Designing an antibody against a Filimonas zeae protein

The target was the carboxypeptidase-like regulatory domain-containing protein from Filimonas zeae.

Target sequence, possibly one domain of the protein: MLSGHVTTIYGAPLAGVQVNVVGYNLQTYTDGQGFYLFTNVPAAATKLFFNFIGYYPYEYLLNPFSHIYNLEMEWYTDEEWIFGSKKNNLVN

Starting antibody Fv, numbered sequentially along each chain: VH: QVQLQESGPGLVAPSQSLSITCTVSGFSLTTYHVNWVRQPPGKGLEWLGMIFDDGRTLYNSALKSRLSISKDNSKSQVFLKMNSLHTDDTARYYCARLIENYLDYWGQGTTLTVSS VL: DIVLTQSPASLSASVGETVTITCRASGNLYNNLAWYQQKQGKSPQLLVYSGTTLADGVPSRFSGSGSGTQYSLKINSLQPEDFGSYYCQHAFGNYITFGGGTKLEIK

Folding the sequences together gives this model.
């Protein structure tokens, strides 16, 4: 079971973000609070992929000791990406 | 019920500018994003750009120097402006609502002819 | 940028036949792929999203499949209202792109 919240870098919830278990036909979308949930994830899964138009796509490496993966997504611009790229919360 | 409707000039001379209006109903421009897509006669779909709920814009890189998208939230209107028109800009122009990286509702489109 | 290549560009089929249209991508789409139907003289309508999920009101004779770089739209038992053009679409980063389209004509 994996879950988390997706926000902008300013903390606003992002709805409609695709979250895909990489290598599987298994995806969900964030709700109005930016929340997503996978009730069952294959044991061999290693990554989540986050995508919403206008924002930099992001791959999160899965950790066997964490079930919560929060992400702050950044607006797509070459200038902002150069200056503002940040790794996001990883929670057990 | 969600609706989008485009209105534009129909016929414009080359080198002039285009302004098309998309009027929406059944949803708020402060919570949804709107895209512009065009289709030349007998050809496929080409994405032009979009405006987000917060007013930020993205443009097709090949057309970016000639495009401007804006909106008036209180009037439920989205505007497409395109400068320096060529005959190749002759197409049907659509506006469409974005949901989860997909375009779930489309307007009926309005035809632009660029001709002397 | 990712390029979507649809095949075939055109297809003739009879009512009752089963047809398959493909969309090949130049890179992994992570199932971020939609299919649209455009009937003659009409605007496009969403058929499939997330690669395989039917949009509301779409008949079950339509099905989407695929993963990675290769996706398909299948139409079982073709009906007269299914003739028209079909487009695949994805959205990454700062752009949205469509495939070149597949025209489905009555034989």
């Amino acid at each position: 079971m994996l879950s988390g919240h997706v926000t902008t870098i300013y903390g606003a919830p992002l709805a409609g973000v695709q979250v895909n278990v990489v290598g599987y036909n298994l995806q969900t979308y964030t709700d109005g609070q930016g929340f997503y949930l996978f009730t069952n994830v294959p044991a061999a899964a290693t990554k989540l992929f986050f995508n919403f138009i206008g924002y930099y796509p992001y791959e999160y490496l899965l950790n066997p000791f964490s079930h919560i993966y929060n992400l702050e997504m950044e607006w797509y611009t070459d200038e902002e990406w150069i200056f503002g790229s940040k790794k996001n919360n990883l929670v057990n | 019920q969600v609706q989008l409707q485009e209105s534009g000039p129909g016929l414009v001379a080359p080198s002039q500018s285009l302004s098309i209006t998309c009027t929406v109903s059944g949803f708020s421009l402060t919570t949804y994003h709107v895209n512009w897509v065009r289709q030349p006669p007998g050809k496929g779909l080409e994405w032009l750009g979009m405006i987000f709920d917060d007013g930020r814009t993205l443009y097709n890189s090949a057309l970016k120097s000639r495009l401007s998208i804006s909106k008036d939230n209180s009037k439920s209107q989205v505007f497409l402006k395109m400068n320096s028109l060529h005959t190749d800009d002759t197409a049907r122009y659509y506006c469409a609502r974005l949901i989860e990286n997909y375009l779930d509702y489309w307007g009926q489109g309005t035809t632009l002819t660029v001709s002397s | 940028d990712i390029v979507l290549t649809q095949s075939p560009a055109s297809l003739s089929a009879s009512v009752g036949e089963t047809v398959t249209i493909t969309c090949r991508a130049s890179g992994n789409l992570y199932n971020n792929l939609a299919w649209y139907q455009q009937k003659q003289g009409k605007s496009p309508q969403l058929l499939v999203y997330s690669g395989t999920t039917l949009a509301d009101g779409v008949p079950s004779r339509f099905s989407g499949s695929g993963s990675g770089t290769q996706y398909s739209l299948k139409i079982n038992s073709l009906q007269p209202e299914d003739f028209g053009s079909y487009y695949c679409q994805h959205a990454f980063g700062n752009y949205i792109t469509f495939g070149g389209g597949t025209k489905l004509e009555i034989k």

All structures and changes in binding described here were computed, not measured.

1. In the model, T to S at position 52 of the light chain left the antibody no better or worse at binding. This CDR-L2 threonine had only grazed the target's N25, and serine formed a hydrogen bond with it. That bond brought no evident benefit, so the starting design remained the current lead.

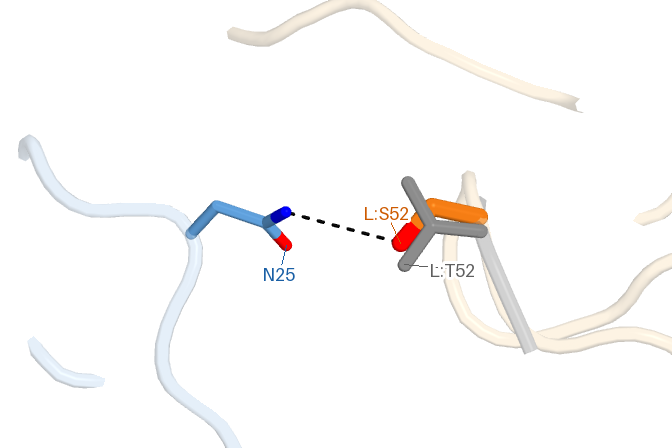
Light T to S at position 52 beside the target's N25, with the old side chain gray, the new one orange and target residues blue. Throughout, dashed lines are the polar contacts of just the one model drawn; the description keeps to bonds found in a majority of the models.

2. Changing Y to I at light position 30, in CDR-L1, weakened predicted affinity. Tyrosine had rested against the target's V22 and F49 and hydrogen-bonded to E59. Isoleucine kept F49 and a backbone bond to Q18 and picked up N20, but lost V22 and E59. A short, branched side chain probably could not cover the same surface, so tyrosine stayed.

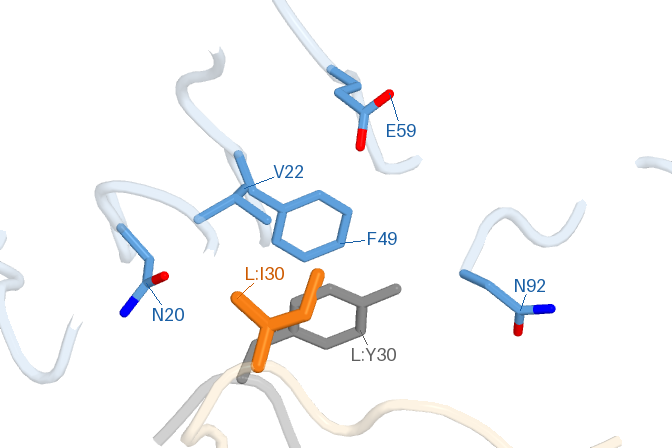
Light Y to I at position 30, with the target's N20, V22, F49 and E59.

3. For I to L at light position 96, in CDR-L3, the computed result was a gain over the current lead. Both side chains touched the target's I53, so the contacts did not explain the difference. Leucine branches farther from the backbone and may simply have fitted more comfortably. This mutant became the current lead.

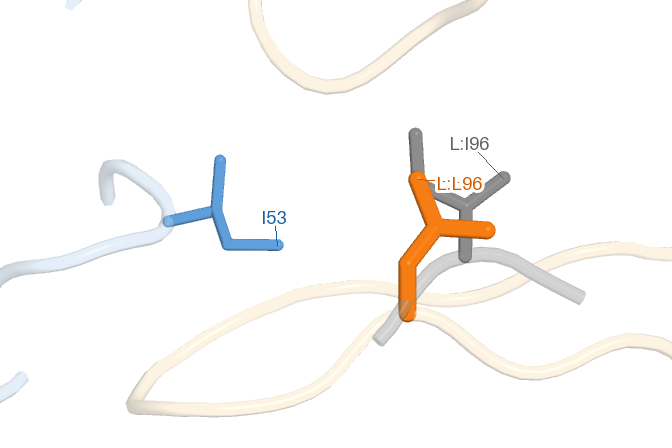
Light I to L at position 96, with the target's I53.

4. According to the prediction, F to L at light position 92 made the antibody no better or worse at holding the target. Leucine kept this CDR-L3 position's contact with the target's N51 and added F49. Elsewhere, small gains came alongside the loss of heavy L98's contact with the target's I53. The ring seemed dispensable, but the change was not kept.

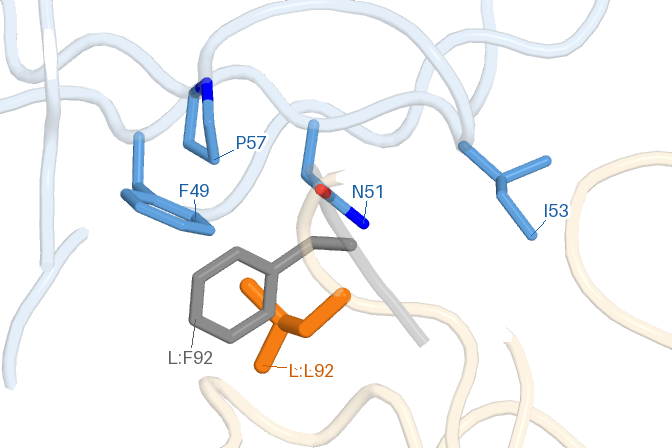
Light F to L at position 92, with the target's F49, N51, I53 and P57.

5. A mutant combining N to Y at heavy position 101, S to D at light position 50 and F to V at light position 92 showed far poorer predicted binding. In CDR-H3, asparagine had hydrogen-bonded to the target backbone at N51 and I53 and touched the target's F52. The bulkier tyrosine bonded to the backbone at G16, Q18 and N51 instead, and left F52. In CDR-L2, aspartate lost serine's bonds to the target's Q27 and Y29, while light V92 traded N51 for F49. No single change could be blamed, and all were dropped.

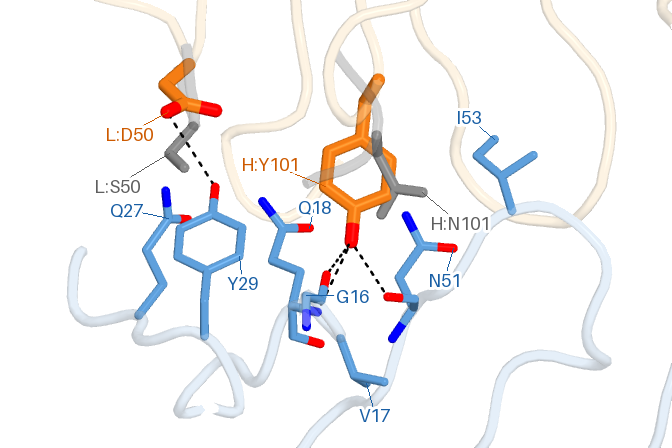
Heavy N to Y at position 101 and light S to D at position 50, with the target's G16, Q18, Q27, Y29, N51 and I53.

6. In the model, S to N at light position 50 left the antibody worse at binding. Asparagine preserved the hydrogen bonds to the target's Q27 and Y29 and also pressed against Y29, so no lost contact accounted for the decline. The site may have been too tight for anything much larger than serine, which was retained.

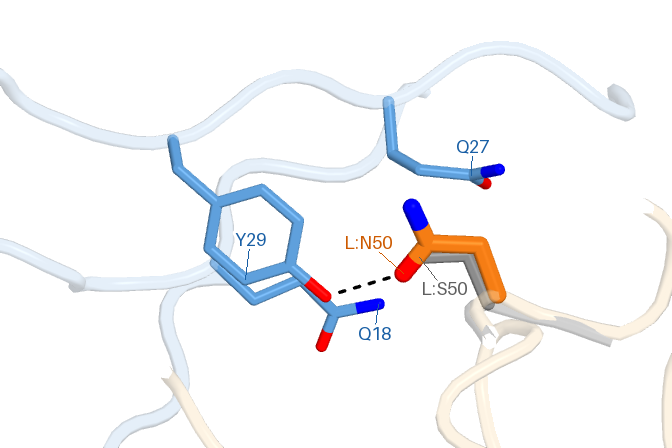
Light S to N at position 50, with the target's Q18, Q27 and Y29.

7. Changing T to V at light position 52 left predicted affinity about where it was. In the current lead, threonine hydrogen-bonded to the target's N25. Valine, similar in shape but lacking the hydroxyl, merely leaned against it, while light Y49 picked up the target's Y29. As with serine, the bond to N25 seemed to matter little, and threonine stayed.

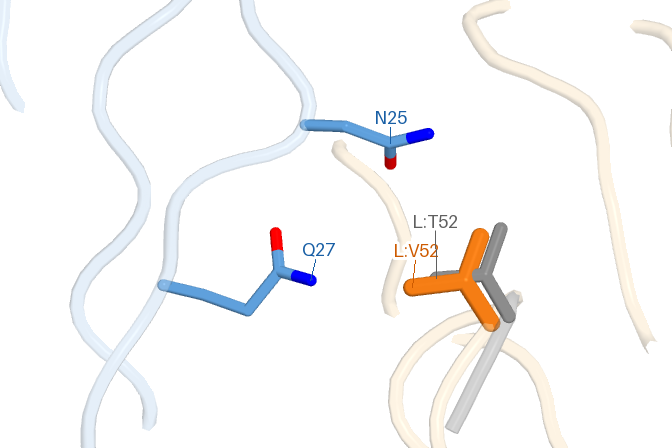
Light T to V at position 52, with the target's N25 and Q27.

8. For F to L at heavy position 52, in CDR-H2, the computed result was a loss against the current lead. The ring had spanned the target's I53, G54 and W75, whereas leucine reached only I53. Nearby, heavy R56 shifted from the target's Y55 and W75 to G54. The broad aromatic face probably held this patch together, and it was kept.

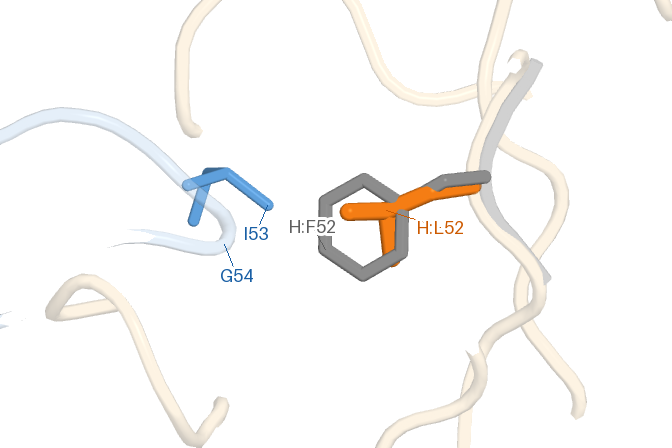
Heavy F to L at position 52, with the old binder laid onto the new pose and the target's I53 and G54.

9. According to the prediction, N to D at light position 31 made little difference to the antibody's hold. This CDR-L1 asparagine had hydrogen-bonded to the target's N25. Aspartate, nearly the same size, still touched N25 but bonded to N20 instead. One polar partner apparently served about as well as the other, and the current lead stood.

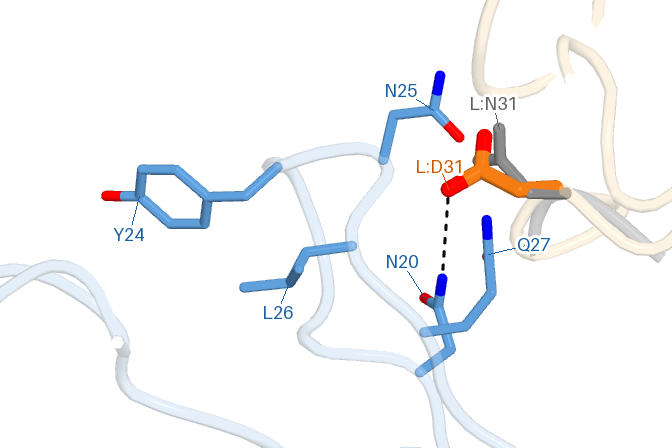
Light N to D at position 31, with the target's N20, Y24, N25 and Q27.

10. The mutant with A to M at light position 91, in CDR-L3, showed far poorer predicted binding. Methionine kept alanine's backbone bond to the target's N51 and its contact with I53. The losses lay in the heavy chain, where H33 and L98 parted from the target's F52 and R56 lost its bond to Y55. The long side chain probably crowded the middle of the interface and displaced its neighbors. Alanine stayed.

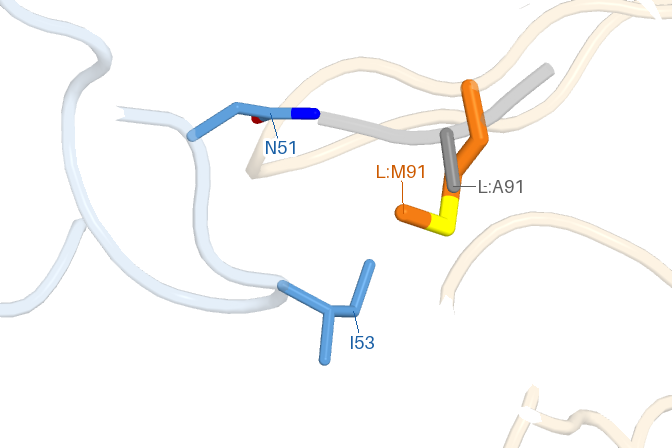
Light A to M at position 91, with the target's N51 and I53.

11. In the model, combining L to F at heavy position 98, Y to L at light position 30 and F to L at light position 92 left the antibody worse at binding. In CDR-H3, the larger F98 kept the target's I53 but lost its F52. Light L30 gave up V22 and E59, as isoleucine had, while light L92 still touched N51. Since the change at 92 had been neutral alone, the other two were likelier culprits. None was kept.

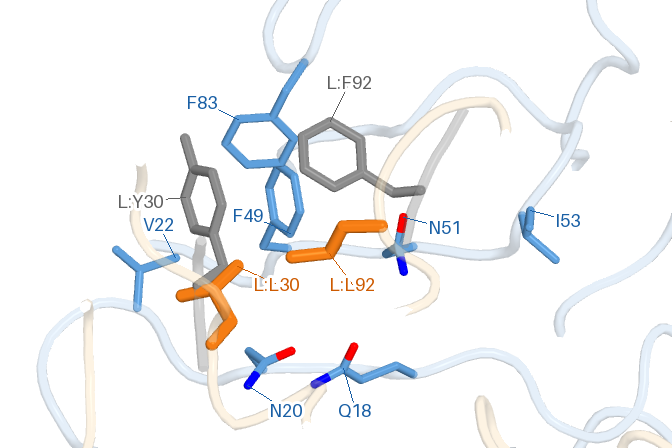
Light Y to L at position 30 and F to L at position 92, with the target's Q18, N20, V22, F49 and N51.

12. Changing N to D at heavy position 101 weakened predicted affinity. Aspartate bonded to the target's Y29, abandoning the backbone at N51 and I53, and heavy L98 lost the target's F52 and I53. Asparagine's amide can donate hydrogen bonds to backbone carbonyls, which a charged carboxylate cannot. That difference plausibly mattered, and asparagine stayed.

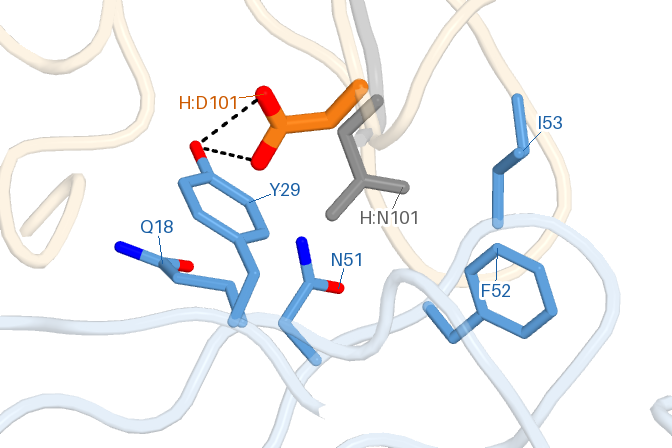
Heavy N to D at position 101, with the target's Y29, N51, F52 and I53.

13. For N to R at light position 94, in CDR-L3, the computed result was roughly a tie with the current lead. Arginine still lay against the target's Y76, but exchanged a hydrogen bond to it for a salt bridge with D78. Salt bridges exposed to water often add little, which may have applied here. The change was not kept.

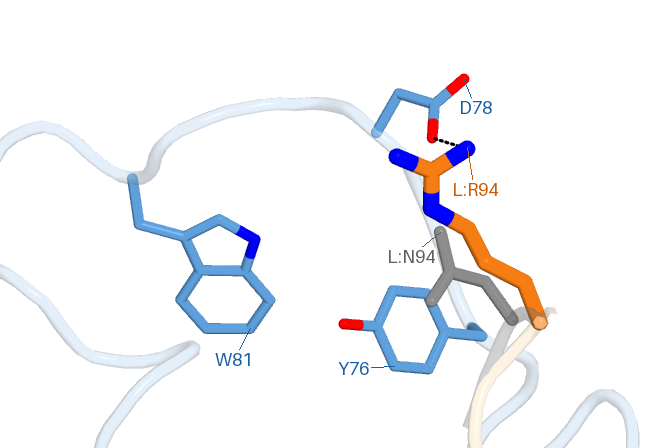
Light N to R at position 94, with the target's Y76, D78 and W81.

14. According to the prediction, N to Y at light position 31 made the antibody better at holding the target. The hydrogen bond to the target's N25 disappeared, but the ring spread across Y24, N25 and Q27. Given that aspartate had been neutral, covering more surface seemed to count for more here than the choice of polar partner. This mutant became the current lead.

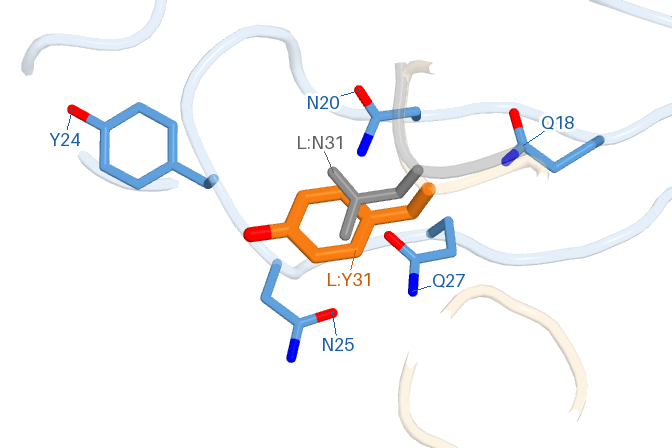
Light N to Y at position 31, with the target's Y24, N25 and Q27.

15. A mutant with I to V at heavy position 99, F to Y at light position 92 and N to D at light position 94 showed essentially unchanged predicted binding. The heavy position, in CDR-H3, made no lasting contact with either side chain. Light Y92 kept the target's F49 and traded N51 for P57, while light D94 stayed against Y76. These modest changes seemed tolerated as a group, but were not adopted.

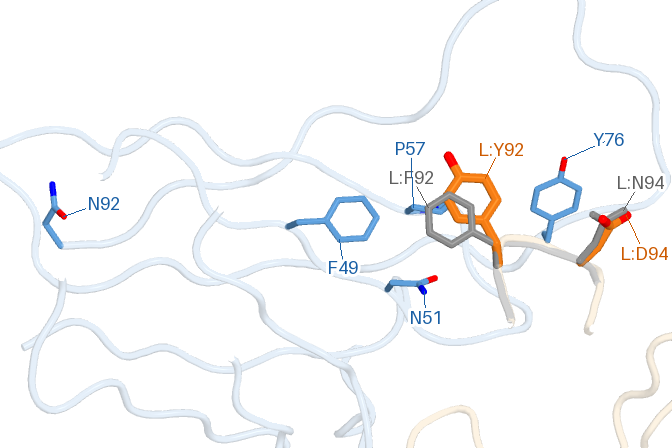
Light F to Y at position 92 and N to D at position 94, with the target's F49, N51, P57 and Y76.

16. In the model, R to V at heavy position 56, Y to F at light position 30 and F to M at light position 92 together left binding no better or worse. In CDR-H2, valine kept the target's W75 but lost the bond to Y55. Light F30 lost the bond to E59 yet, unlike isoleucine or leucine, still covered both V22 and F49. Light M92 added P57. The ring at 30 seemed more important than its hydroxyl, though the other changes could have masked a cost. The current lead stood.

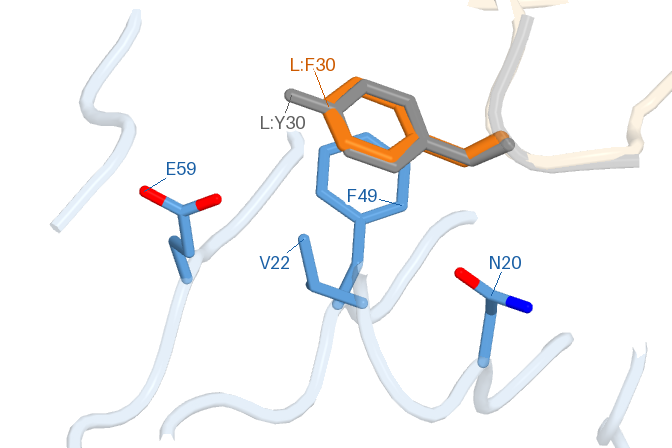
Light Y to F at position 30, with the target's N20, V22, F49 and E59.

17. Changing G to K at position 93, N to D at position 94 and Y to T at position 95, all in the light chain's CDR-L3, improved predicted affinity. Lysine kept the backbone-to-backbone bond with the target's G54 and laid its long side chain against P57 and Y76. Aspartate stayed on Y76, though close to the like-charged D78, and threonine only brushed I53, as tyrosine had. Light F92 lost the target's F49 and N51. Lysine's added contacts were a plausible source of the gain, but it was never tested alone. All three changes entered the current lead.

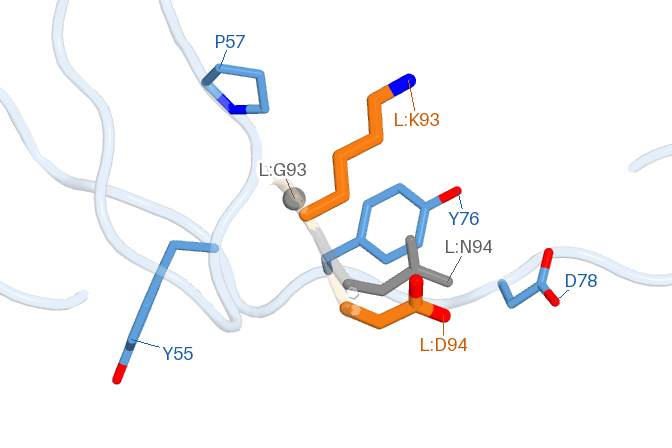
Light G to K at position 93 and N to D at position 94, with the target's Y55, P57, Y76 and D78.

18. For E to R at heavy position 100, in CDR-H3, the computed result was about level with the current lead. Both long side chains rested against the target's G16 and Y29. Neither partner is charged, which may explain why reversing the charge mattered so little. Glutamate stayed.

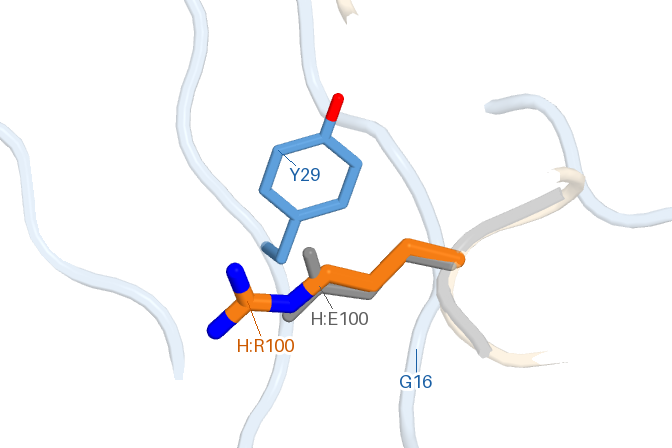
Heavy E to R at position 100, with the target's G16 and Y29.

The best design overall was mutant 17, with a confidently modelled interface and far better predicted binding than the start. Its changes were all in the light chain: N to Y at 31, G to K at 93, N to D at 94, Y to T at 95 and I to L at 96.

Final sequence: VH: QVQLQESGPGLVAPSQSLSITCTVSGFSLTTYHVNWVRQPPGKGLEWLGMIFDDGRTLYNSALKSRLSISKDNSKSQVFLKMNSLHTDDTARYYCARLIENYLDYWGQGTTLTVSS VL: DIVLTQSPASLSASVGETVTITCRASGNLYYNLAWYQQKQGKSPQLLVYSGTTLADGVPSRFSGSGSGTQYSLKINSLQPEDFGSYYCQHAFKDTLTFGGGTKLEIK

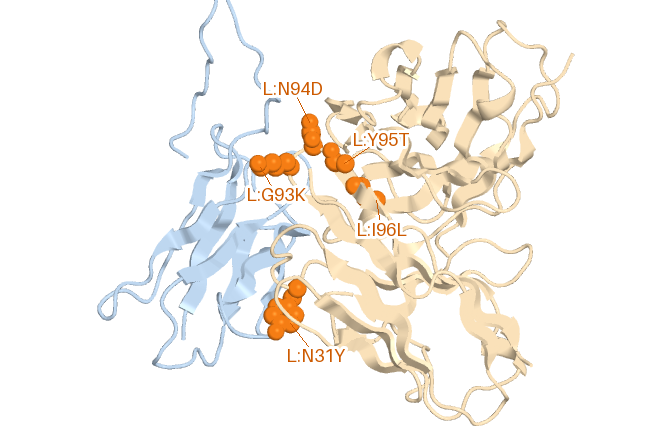
The whole final complex, with the target pale blue, the antibody pale orange and side chains that differ from the start as orange spheres.

The predictions favored a close, largely hydrophobic fit around the target's F52, I53 and W75, supplied by heavy M50, L58, L98 and an aromatic ring at heavy 52. Beside these, they favored asparagine at heavy 101 to bond with the target backbone, and small residues at light 91 and light 50, the latter joining heavy Y102 in bonding to the target's Y29.

They also favored rings at light 30, over the target's V22 and F49, and at light 31, over Y24, N25 and Q27. In CDR-L3, they preferred leucine at 96 and the K93, D94 and T95 combination, which reached the target's P57 and Y76. Light 52, 92 and 94 and heavy 100 appeared tolerant, and an added hydrogen bond or salt bridge did not by itself bring a gain. The changes they argued against were added bulk at light 91 or 50, aspartate at heavy 101, and aliphatic replacements for the rings at light 30 and heavy 52.